Nanobody design against a putative CheA histidine kinase

The target was a putative CheA signal transduction histidine kinase from Ligilactobacillus equi, possibly a single domain of it.

Target sequence: MLVNEFLQASQGLDGKRQVVWKNEKEQYQALTRLQSQSQGYQLITSEDGGITLNDLRIKLQALSKDEHLFLPDERPLLGYQIFHPTIICLN

Starting nanobody, numbered sequentially along the chain: QVQLQESGGGLVQPGGSLRLSCAASGSTFGIWAMGWYRQAPGKQRELVAAIFVNLPNYYADSVKGRFTISRDNAKNTVYLQMNSLKPEDTAVYYCTAQDSRTGVYYWGQGTQVTVSS

Predicted complex (target, then binder):
Amino acid sequence: MLVNEFLQASQGLDGKRQVVWKNEKEQYQALTRLQSQSQGYQLITSEDGGITLNDLRIKLQALSKDEHLFLPDERPLLGYQIFHPTIICLN
Amino acid sequence: QVQLQESGGGLVQPGGSLRLSCAASGSTFGIWAMGWYRQAPGKQRELVAAIFVNLPNYYADSVKGRFTISRDNAKNTVYLQMNSLKPEDTAVYYCTAQDSRTGVYYWGQGTQVTVSS
């Protein structure tokens, strides 16, 4: 998924949602920052706690719209899932 | 199945405190999120606080700094400490739990909190 595609697809969602992903052990983890890589940007976890969807939007708006987004395991970001009112889960 | 039993509701004066408890029983292995909703007469139900496995706690803006959610894993119990209570906090408070695999929500029967002079 391109940066611009994510910004468009997530438009209108509550920006206060915490941004998470589900790891290979079926555990939710907070996504905390972006890291450059050869084909775009990778979403990564750290000990610093999570970011909101608005925080992520601000970071993405500073980036090239035509770059790809990747999950912490290096899979391309394909979309998101909403199943708790305070969470957006990237997958 | 998960069963949730709330306790600790009551009548309190403005500025007072109450502590709600929610004991979970049954098949709790997959529960990743627990929380408290409230519903006042004539209003929509709102999420007040939530506690997660390995994520920061959530608080509604109206209760930040006054309410604290916590968990005792040994007792499978979640608490809501409510301080500096206001008449606007008057509602039925519902405990909830969510399974991470199915997304299924479980609800308690609710406990009444009334803040009145």

Every structure and binding outcome here was predicted by modelling the two proteins together, and none was measured.

1. The first candidate carried Ala50Leu/Tyr58Thr/Gln98Asn, and computed binding fell sharply. In the starting nanobody, Tyr58 in CDR2 rested on target Thr86, Gln98 in CDR3 hydrogen-bonded to the backbone of target Phe83, and Ala50 grazed target His84. The candidate could not be placed reliably. Shortening two contacting side chains while enlarging a third may have spoiled the fit to this target loop. The starting design remained the current lead.

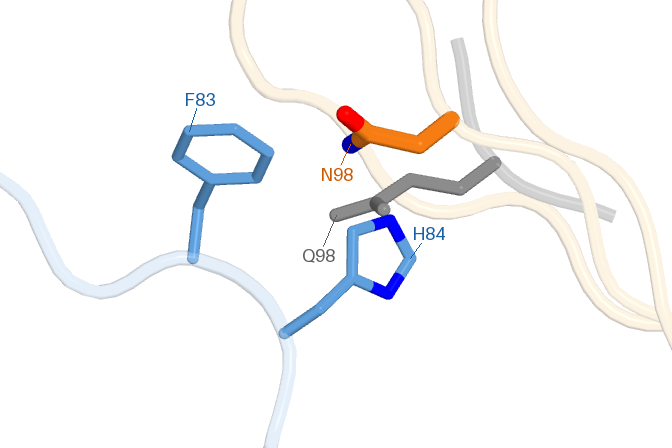
Gln98Asn beside target Phe83 and His84, with the old side chain in gray, the new one in orange and the target's residues in blue. In every panel, a dashed line is a polar contact in that particular model; a bond that most other predictions lack is treated as absent in the text.

2. Trp32Arg/Phe52His/Pro56Trp/Tyr105Trp also sent computed binding far down. Trp32 in CDR1 had covered target Tyr28, Phe83, His84 and Ile87, and Phe52 in CDR2 shared the last two. Pro56 had lain against target Gln18, while Tyr105 in CDR3 hydrogen-bonded to target His84. No dependable complex emerged. Charged and polar groups plausibly suited this largely aromatic, hydrophobic patch poorly, though four simultaneous replacements left the cause open.

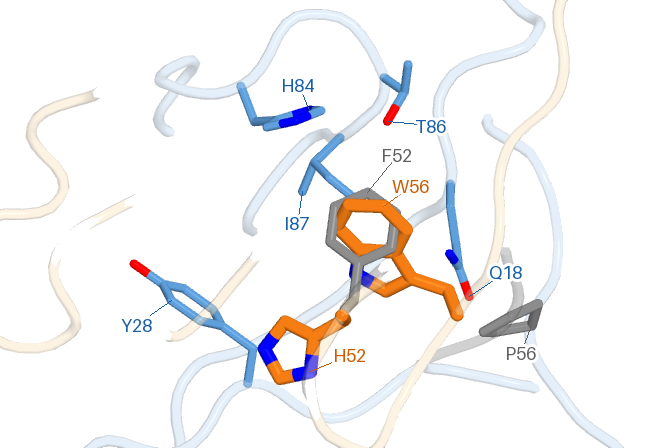
Pro56Trp and Phe52His, overlaid on the earlier pose, near target Gln18, His84 and Ile87.

3. With Gly30Asn/Asn54Gly/Pro56Gly/Ser100Thr, computed binding held about level. Binder position 30 had no lasting contact either way, and position 54 only brushed target Tyr28. Gly56 kept a faint touch on target Gln18, where proline had packed, and Thr100 grazed only target Tyr28, where serine had also grazed Lys22 and Phe83. These contacts seemed to contribute little as they stood, and the current lead was kept.

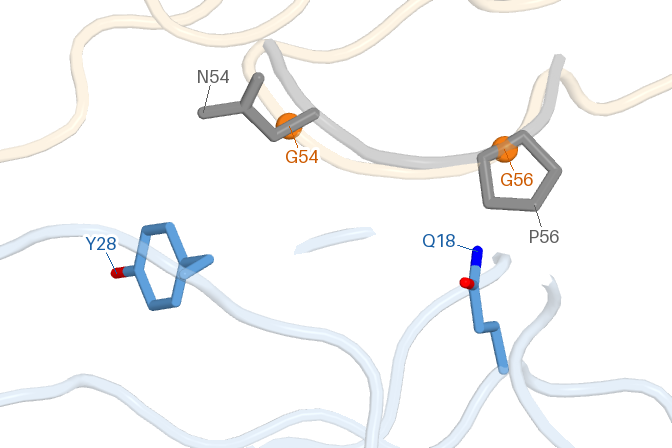
Pro56Gly and Asn54Gly with target Gln18 and Tyr28.

4. Ala33Pro/Leu55Pro/Pro56Ala/Tyr105Arg brought a steep drop in computed binding. Leu55 in CDR2 had lain across Val20, Gln29 and Ala30 on the target's strands, Ala33 had been at the edge of target His84, and Tyr105 had hydrogen-bonded to that histidine. The candidate's position on the target was uncertain. Two new prolines could have distorted the binding loops, and losing the leucine or tyrosine could have added to the cost.

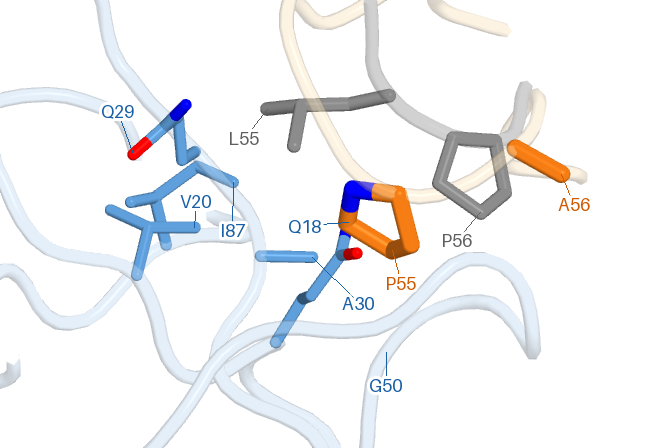
Leu55Pro and Pro56Ala, laid onto the earlier pose, with target Gln18, Val20, Gln29 and Ala30.

5. Pro56Arg was tried alone, and computed binding went up. Proline had simply packed against target Gln18. Arg56 hydrogen-bonded to that residue through its own backbone and also reached the backbone of target Gly50 in a loop. Arginine's long side chain, tipped with hydrogen-bond donors, suits an exposed backbone carbonyl, and these two bonds probably explained the gain. This candidate became the current lead.

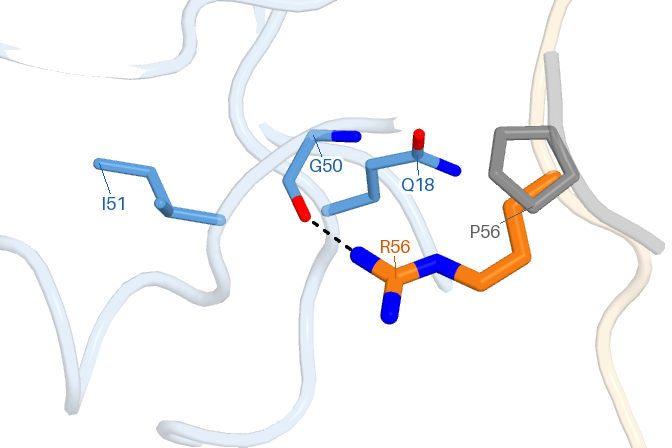
Pro56Arg with target Gln18, Gly50 and Ile51.

6. Computed binding dropped far below the current lead with Ala33Asp/Asn54Leu/Leu55Val. Ala33 and Asn54 had only skimmed target His84 and Tyr28, respectively, whereas Leu55 had packed on the target's strands. No trustworthy arrangement was found. Valine may have been too short to replace leucine, or aspartate may have brought a charge into a confined space.

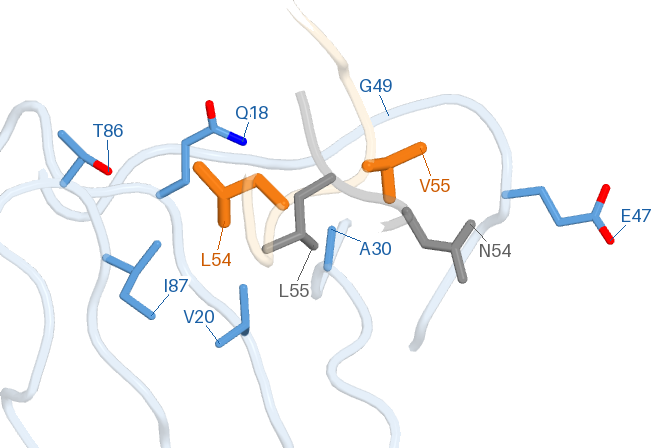
Leu55Val and Asn54Leu near target Gln18, Val20, Ala30 and Ile87.

7. Next came Phe52Trp/Asn54Gln/Tyr58Phe/Tyr105Asp, with a large fall in computed binding. In the current lead, Phe52 sat on target His84 and Ile87, Tyr58 sat on target Thr86, and Tyr105 now only skirted target Phe83, His84 and Pro85. Keeping aromatic rings at binder positions 52 and 58 was not enough to give a credible complex. The bulkier tryptophan and the new aspartate were both possible causes.

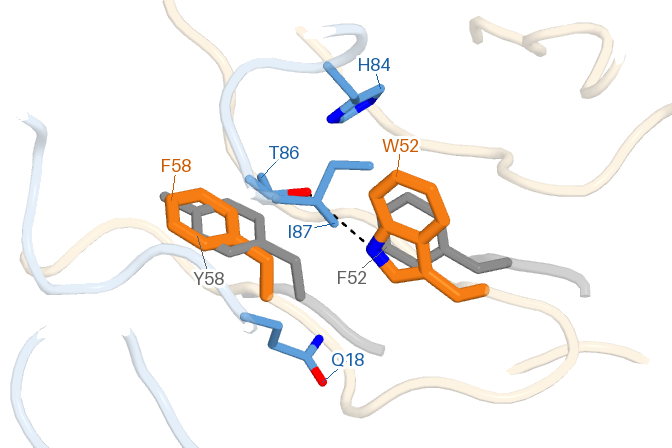
Phe52Trp and Tyr58Phe with target His84, Thr86 and Ile87.

8. Phe29Ser/Gly30Asn/Ser100Thr/Tyr105Phe raised computed binding. Binder positions 29 and 30 in CDR1 made no persistent contact before or after, and position 100 still just brushed target Tyr28. The visible change was at binder position 105, where phenylalanine settled against target His84 in place of tyrosine's glancing contact. That packing may have helped, although an indirect effect from CDR1 could not be excluded. All four replacements entered the current lead.

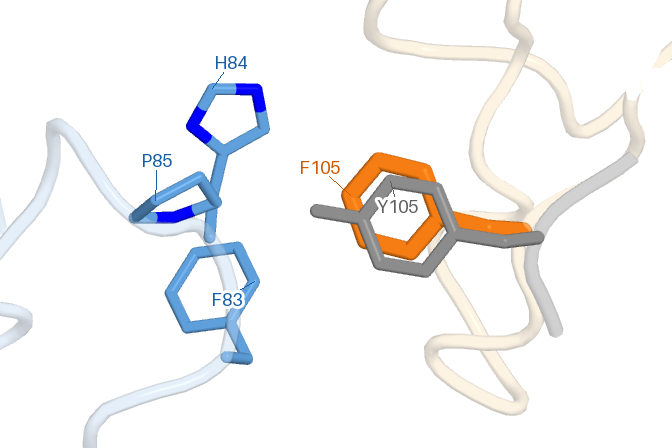
Tyr105Phe beside target Phe83, His84 and Pro85.

9. Trp32Met/Leu55Gln/Tyr58Gln lowered computed binding greatly. Trp32 had been packing on target Tyr28, Phe83 and Ile87, Leu55 on target Gln18, Val20, Gln29 and Ala30, and Tyr58 on target Thr86. The modelling gave no clear placement for the candidate. Flexible methionine and polar glutamines probably could not replace the broad rings and hydrophobic surface that were removed together.

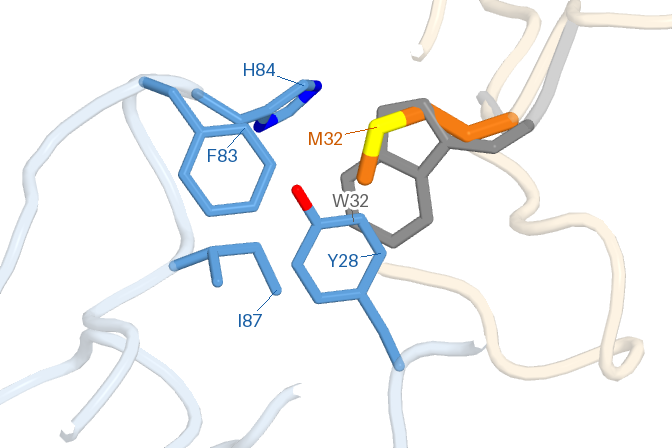
Trp32Met, superimposed on the earlier pose, among target Tyr28, Phe83, His84 and Ile87.

10. For Ala33Asp/Leu55Ile/Arg56Lys, computed binding went down a long way. Asp33 grazed target His84, as alanine had. Ile55 retained target Gln18, Val20 and Ala30 but lost Gln29. Lys56 kept the backbone bond to target Gln18 and missed Gly50, and the binder's unchanged Phe105 came off target His84. Keeping a positive charge at position 56 thus did not preserve arginine's contacts, though that loss could not be separated from the other changes.

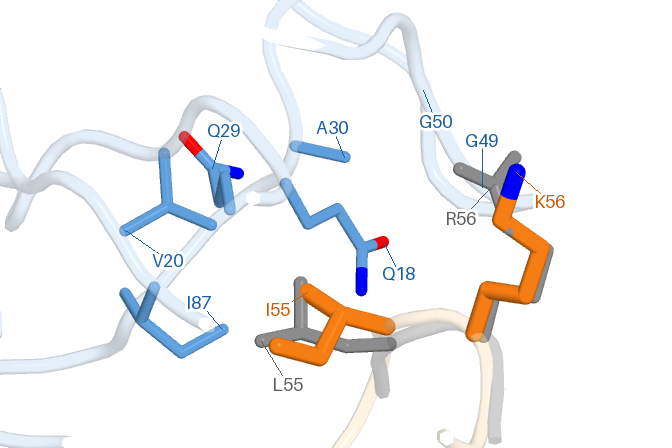
Leu55Ile and Arg56Lys with target Gln18, Val20, Gln29, Ala30 and Gly50.

11. Phe52Ala/Leu55Tyr/Tyr58Gln/Phe105Leu produced a large decline in computed binding. It removed the binder's rings from target His84, Ile87 and Thr86, and put a larger one where Leu55 had fitted against target Val20 and Ala30. The complex could not be modelled with any certainty. Gaps in one part of the interface and crowding in another were a plausible explanation.

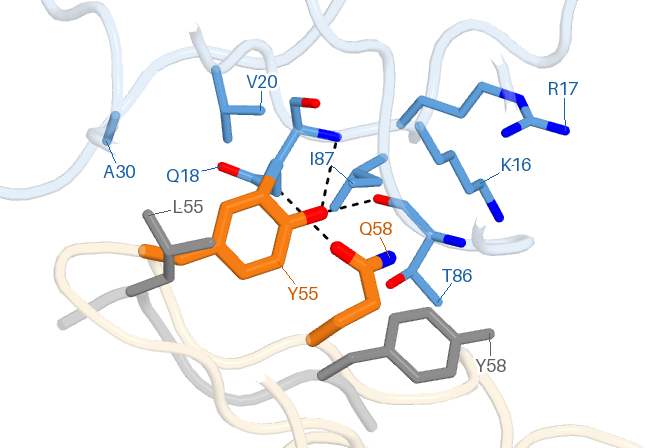
Leu55Tyr and Tyr58Gln near target Gln18, Val20, Ala30 and Thr86.

12. After Trp32Leu/Phe52Thr/Phe105Asn, computed binding was much lower than for the current lead. The three original rings had together covered target Tyr28, Phe83, His84 and Ile87. With smaller side chains in their place, no reliable binding geometry appeared. This suggested that the patch needed aromatic coverage, without showing which ring mattered most.

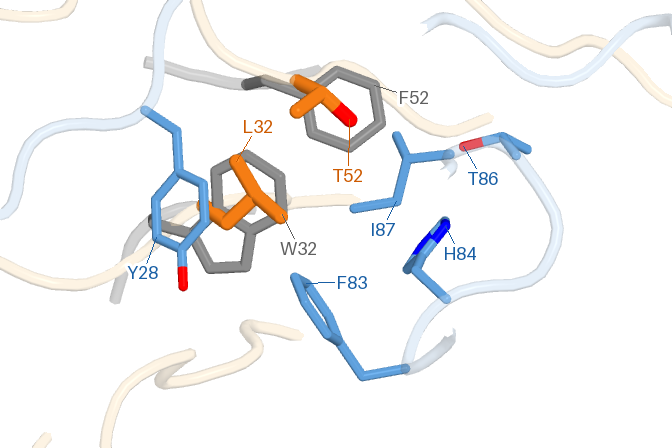
Trp32Leu and Phe52Thr with target Tyr28, Phe83, His84 and Ile87.

13. Ala50Leu/Arg56Tyr/Tyr58Lys/Phe105Gln took computed binding steeply down. The replacements removed the arginine that reached target Gly50 and the rings on target Thr86 and His84, and added bulk beside that histidine. The candidate found no convincing position. Ala50Leu had also been in the first candidate, so space there may have been limited, but both times Tyr58 was lost as well.

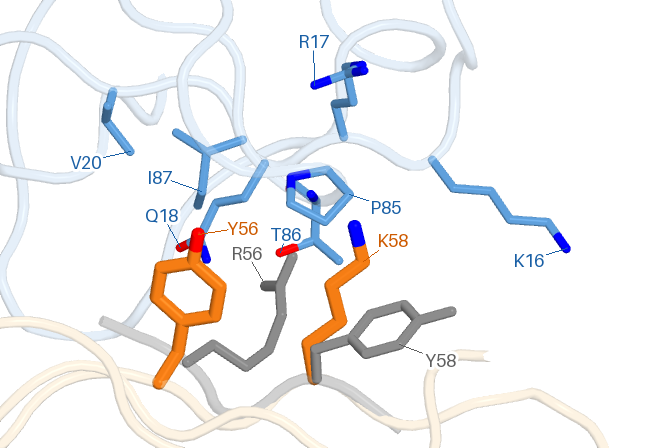
Arg56Tyr and Tyr58Lys, laid over the earlier pose, near target Lys16, Gln18 and Thr86.

14. With Thr100Ser/Gly103Leu/Phe105Tyr, all in CDR3, computed binding rose. Ser100 packed on target Tyr28 and hydrogen-bonded to it through its own backbone, where threonine had merely grazed it. Leu103 lay against target Phe83, which glycine had not engaged, and Tyr105 traded phenylalanine's packing for a hydrogen bond to target His84. Two of these replacements restored starting residues, so the new hydrophobic leucine may have helped seat the loop, but it was not tested alone. This candidate took over as the current lead.

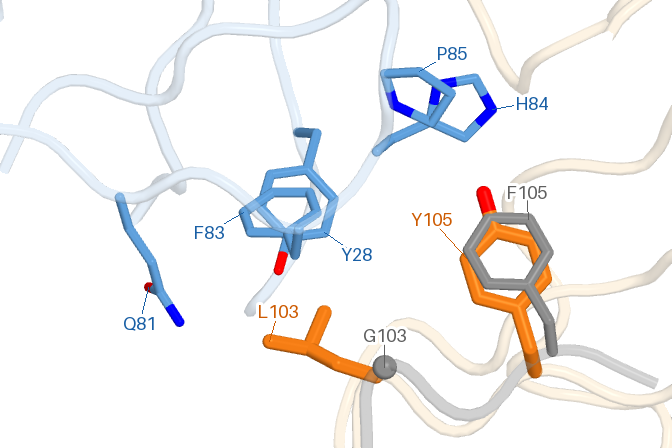
Phe105Tyr and Gly103Leu with target Tyr28, Phe83 and His84.

15. Arg56Asn, on its own, moved computed binding down. Asn56 preserved the backbone hydrogen bond to target Gln18 but lost the bond to target Gly50, presumably because it was too short. This supported the idea that arginine's side chain contributed something beyond the backbone contact, and Arg56 stayed.

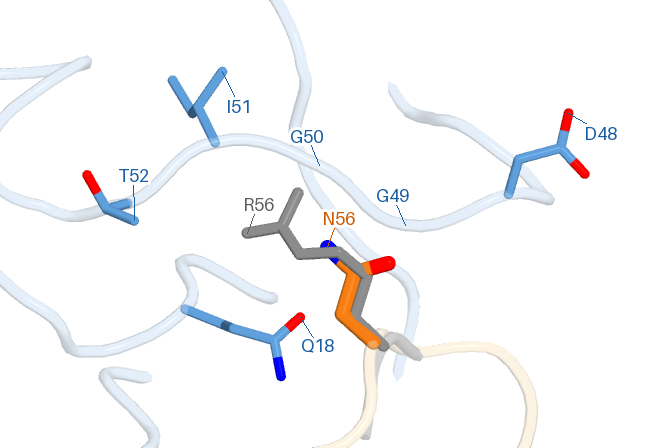
Arg56Asn with target Gln18 and the loop around Gly50.

16. Computed binding fell heavily with Val53Ile/Leu55Ile/Ser100Phe/Leu103Gly. Binder position 53 skimmed target Tyr28 either way, and Ile55 packed on target Gln18 and Val20, where leucine had used Val20 and Ala30. Phe100 lost serine's packing and backbone bond to target Tyr28, and Gly103 left target Phe83. Undoing these recently gained CDR3 contacts likely accounted for some of the fall.

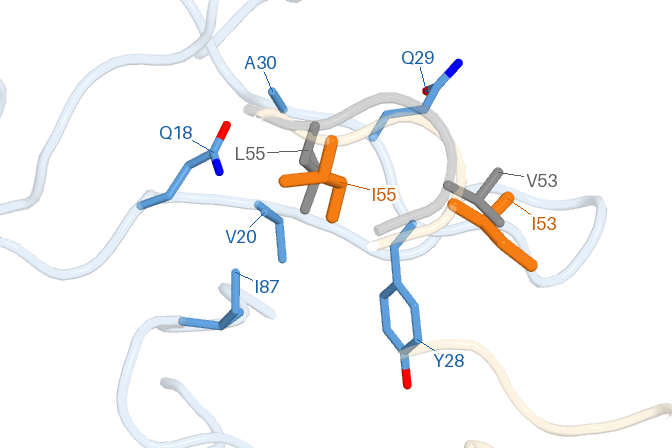
Leu55Ile and Val53Ile near target Gln18, Val20, Tyr28 and Ala30.

17. The single replacement Phe52Pro drove computed binding far down. Phenylalanine had packed on target His84 and Ile87, whereas proline held no stable contact. The binder's Trp32 picked up target His84 and its framework Leu47 picked up target Pro85, but these did not compensate. Here the loss belonged to one position, probably through the missing ring, although proline may also have strained CDR2.

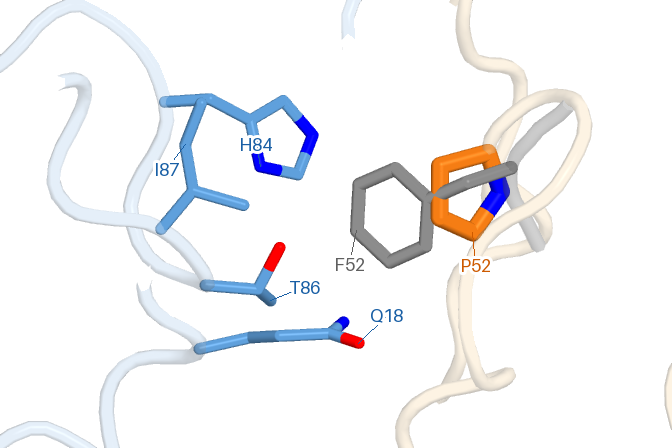
Phe52Pro with target His84, Thr86 and Ile87.

18. Under Leu55Ile/Tyr58Trp/Gln98Leu, computed binding went down. Ile55 added target Gln18 and Gln29 to leucine's contacts, and Trp58 stayed on target Thr86. Leu98 packed on target Phe83 and His84 but could not make glutamine's hydrogen bond to the Phe83 backbone. The binder's Tyr105 took up that backbone and released target His84, while Ser100 lost its hold on target Tyr28. The extra packing apparently did not repay the disturbance to CDR3.

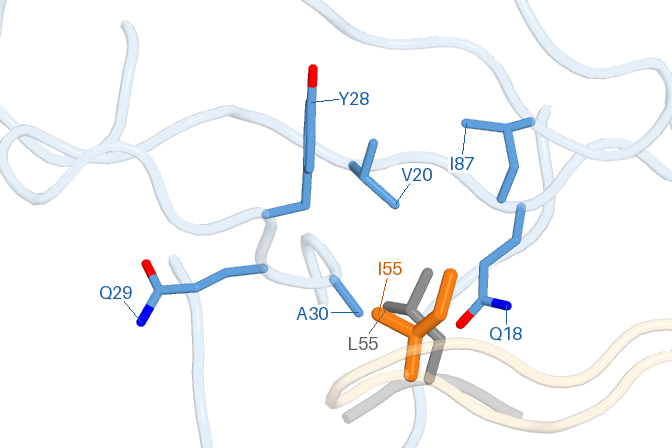
Leu55Ile with target Gln18, Val20, Gln29 and Ala30.

The best design overall was candidate 14, which differed from the start by Phe29Ser/Gly30Asn/Pro56Arg/Gly103Leu. Its computed binding was far above that of the starting nanobody, and its interface was predicted with confidence.

Final sequence: QVQLQESGGGLVQPGGSLRLSCAASGSTSNIWAMGWYRQAPGKQRELVAAIFVNLRNYYADSVKGRFTISRDNAKNTVYLQMNSLKPEDTAVYYCTAQDSRTLVYYWGQGTQVTVSS

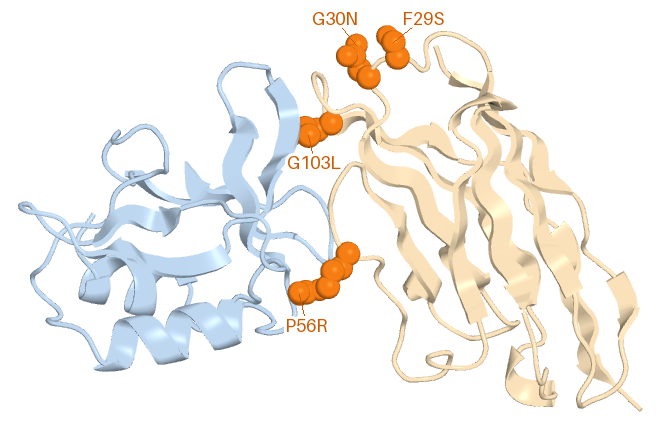
The whole final complex, with the target in pale blue, the binder in pale orange and the side chains that differ from the start as orange spheres.

The predictions favored aromatic coverage of target Tyr28, Phe83, His84 and Ile87, supplied by the binder's Trp32 and Phe52, with Phe52 supported by a single replacement. Beside them, they favored a hydrophobic Leu55 on target Val20 and Ala30, and the ring of Tyr58 on target Thr86. At binder position 56 they favored arginine, which bonded to both target Gln18 and the Gly50 backbone. Framework Asp61 formed a salt bridge with target Lys16, but it was never varied.

In CDR3, the favored combination was a hydrogen-bonding Gln98 at the backbone of target Phe83, a hydrophobic Leu103 against that same residue, and a small Ser100 at target Tyr28. Binder position 105 served target His84 with either tyrosine or phenylalanine, tyrosine being present in the best design.

The predictions argued against proline at binder position 52 and against shortening Arg56 to asparagine. They also disfavored candidates that stripped the rings from positions 32, 52 or 58, enlarged Ala33 or Ala50, or exchanged Leu55, even for isoleucine. Those warnings came mostly from combined replacements and so were less certain for any one position.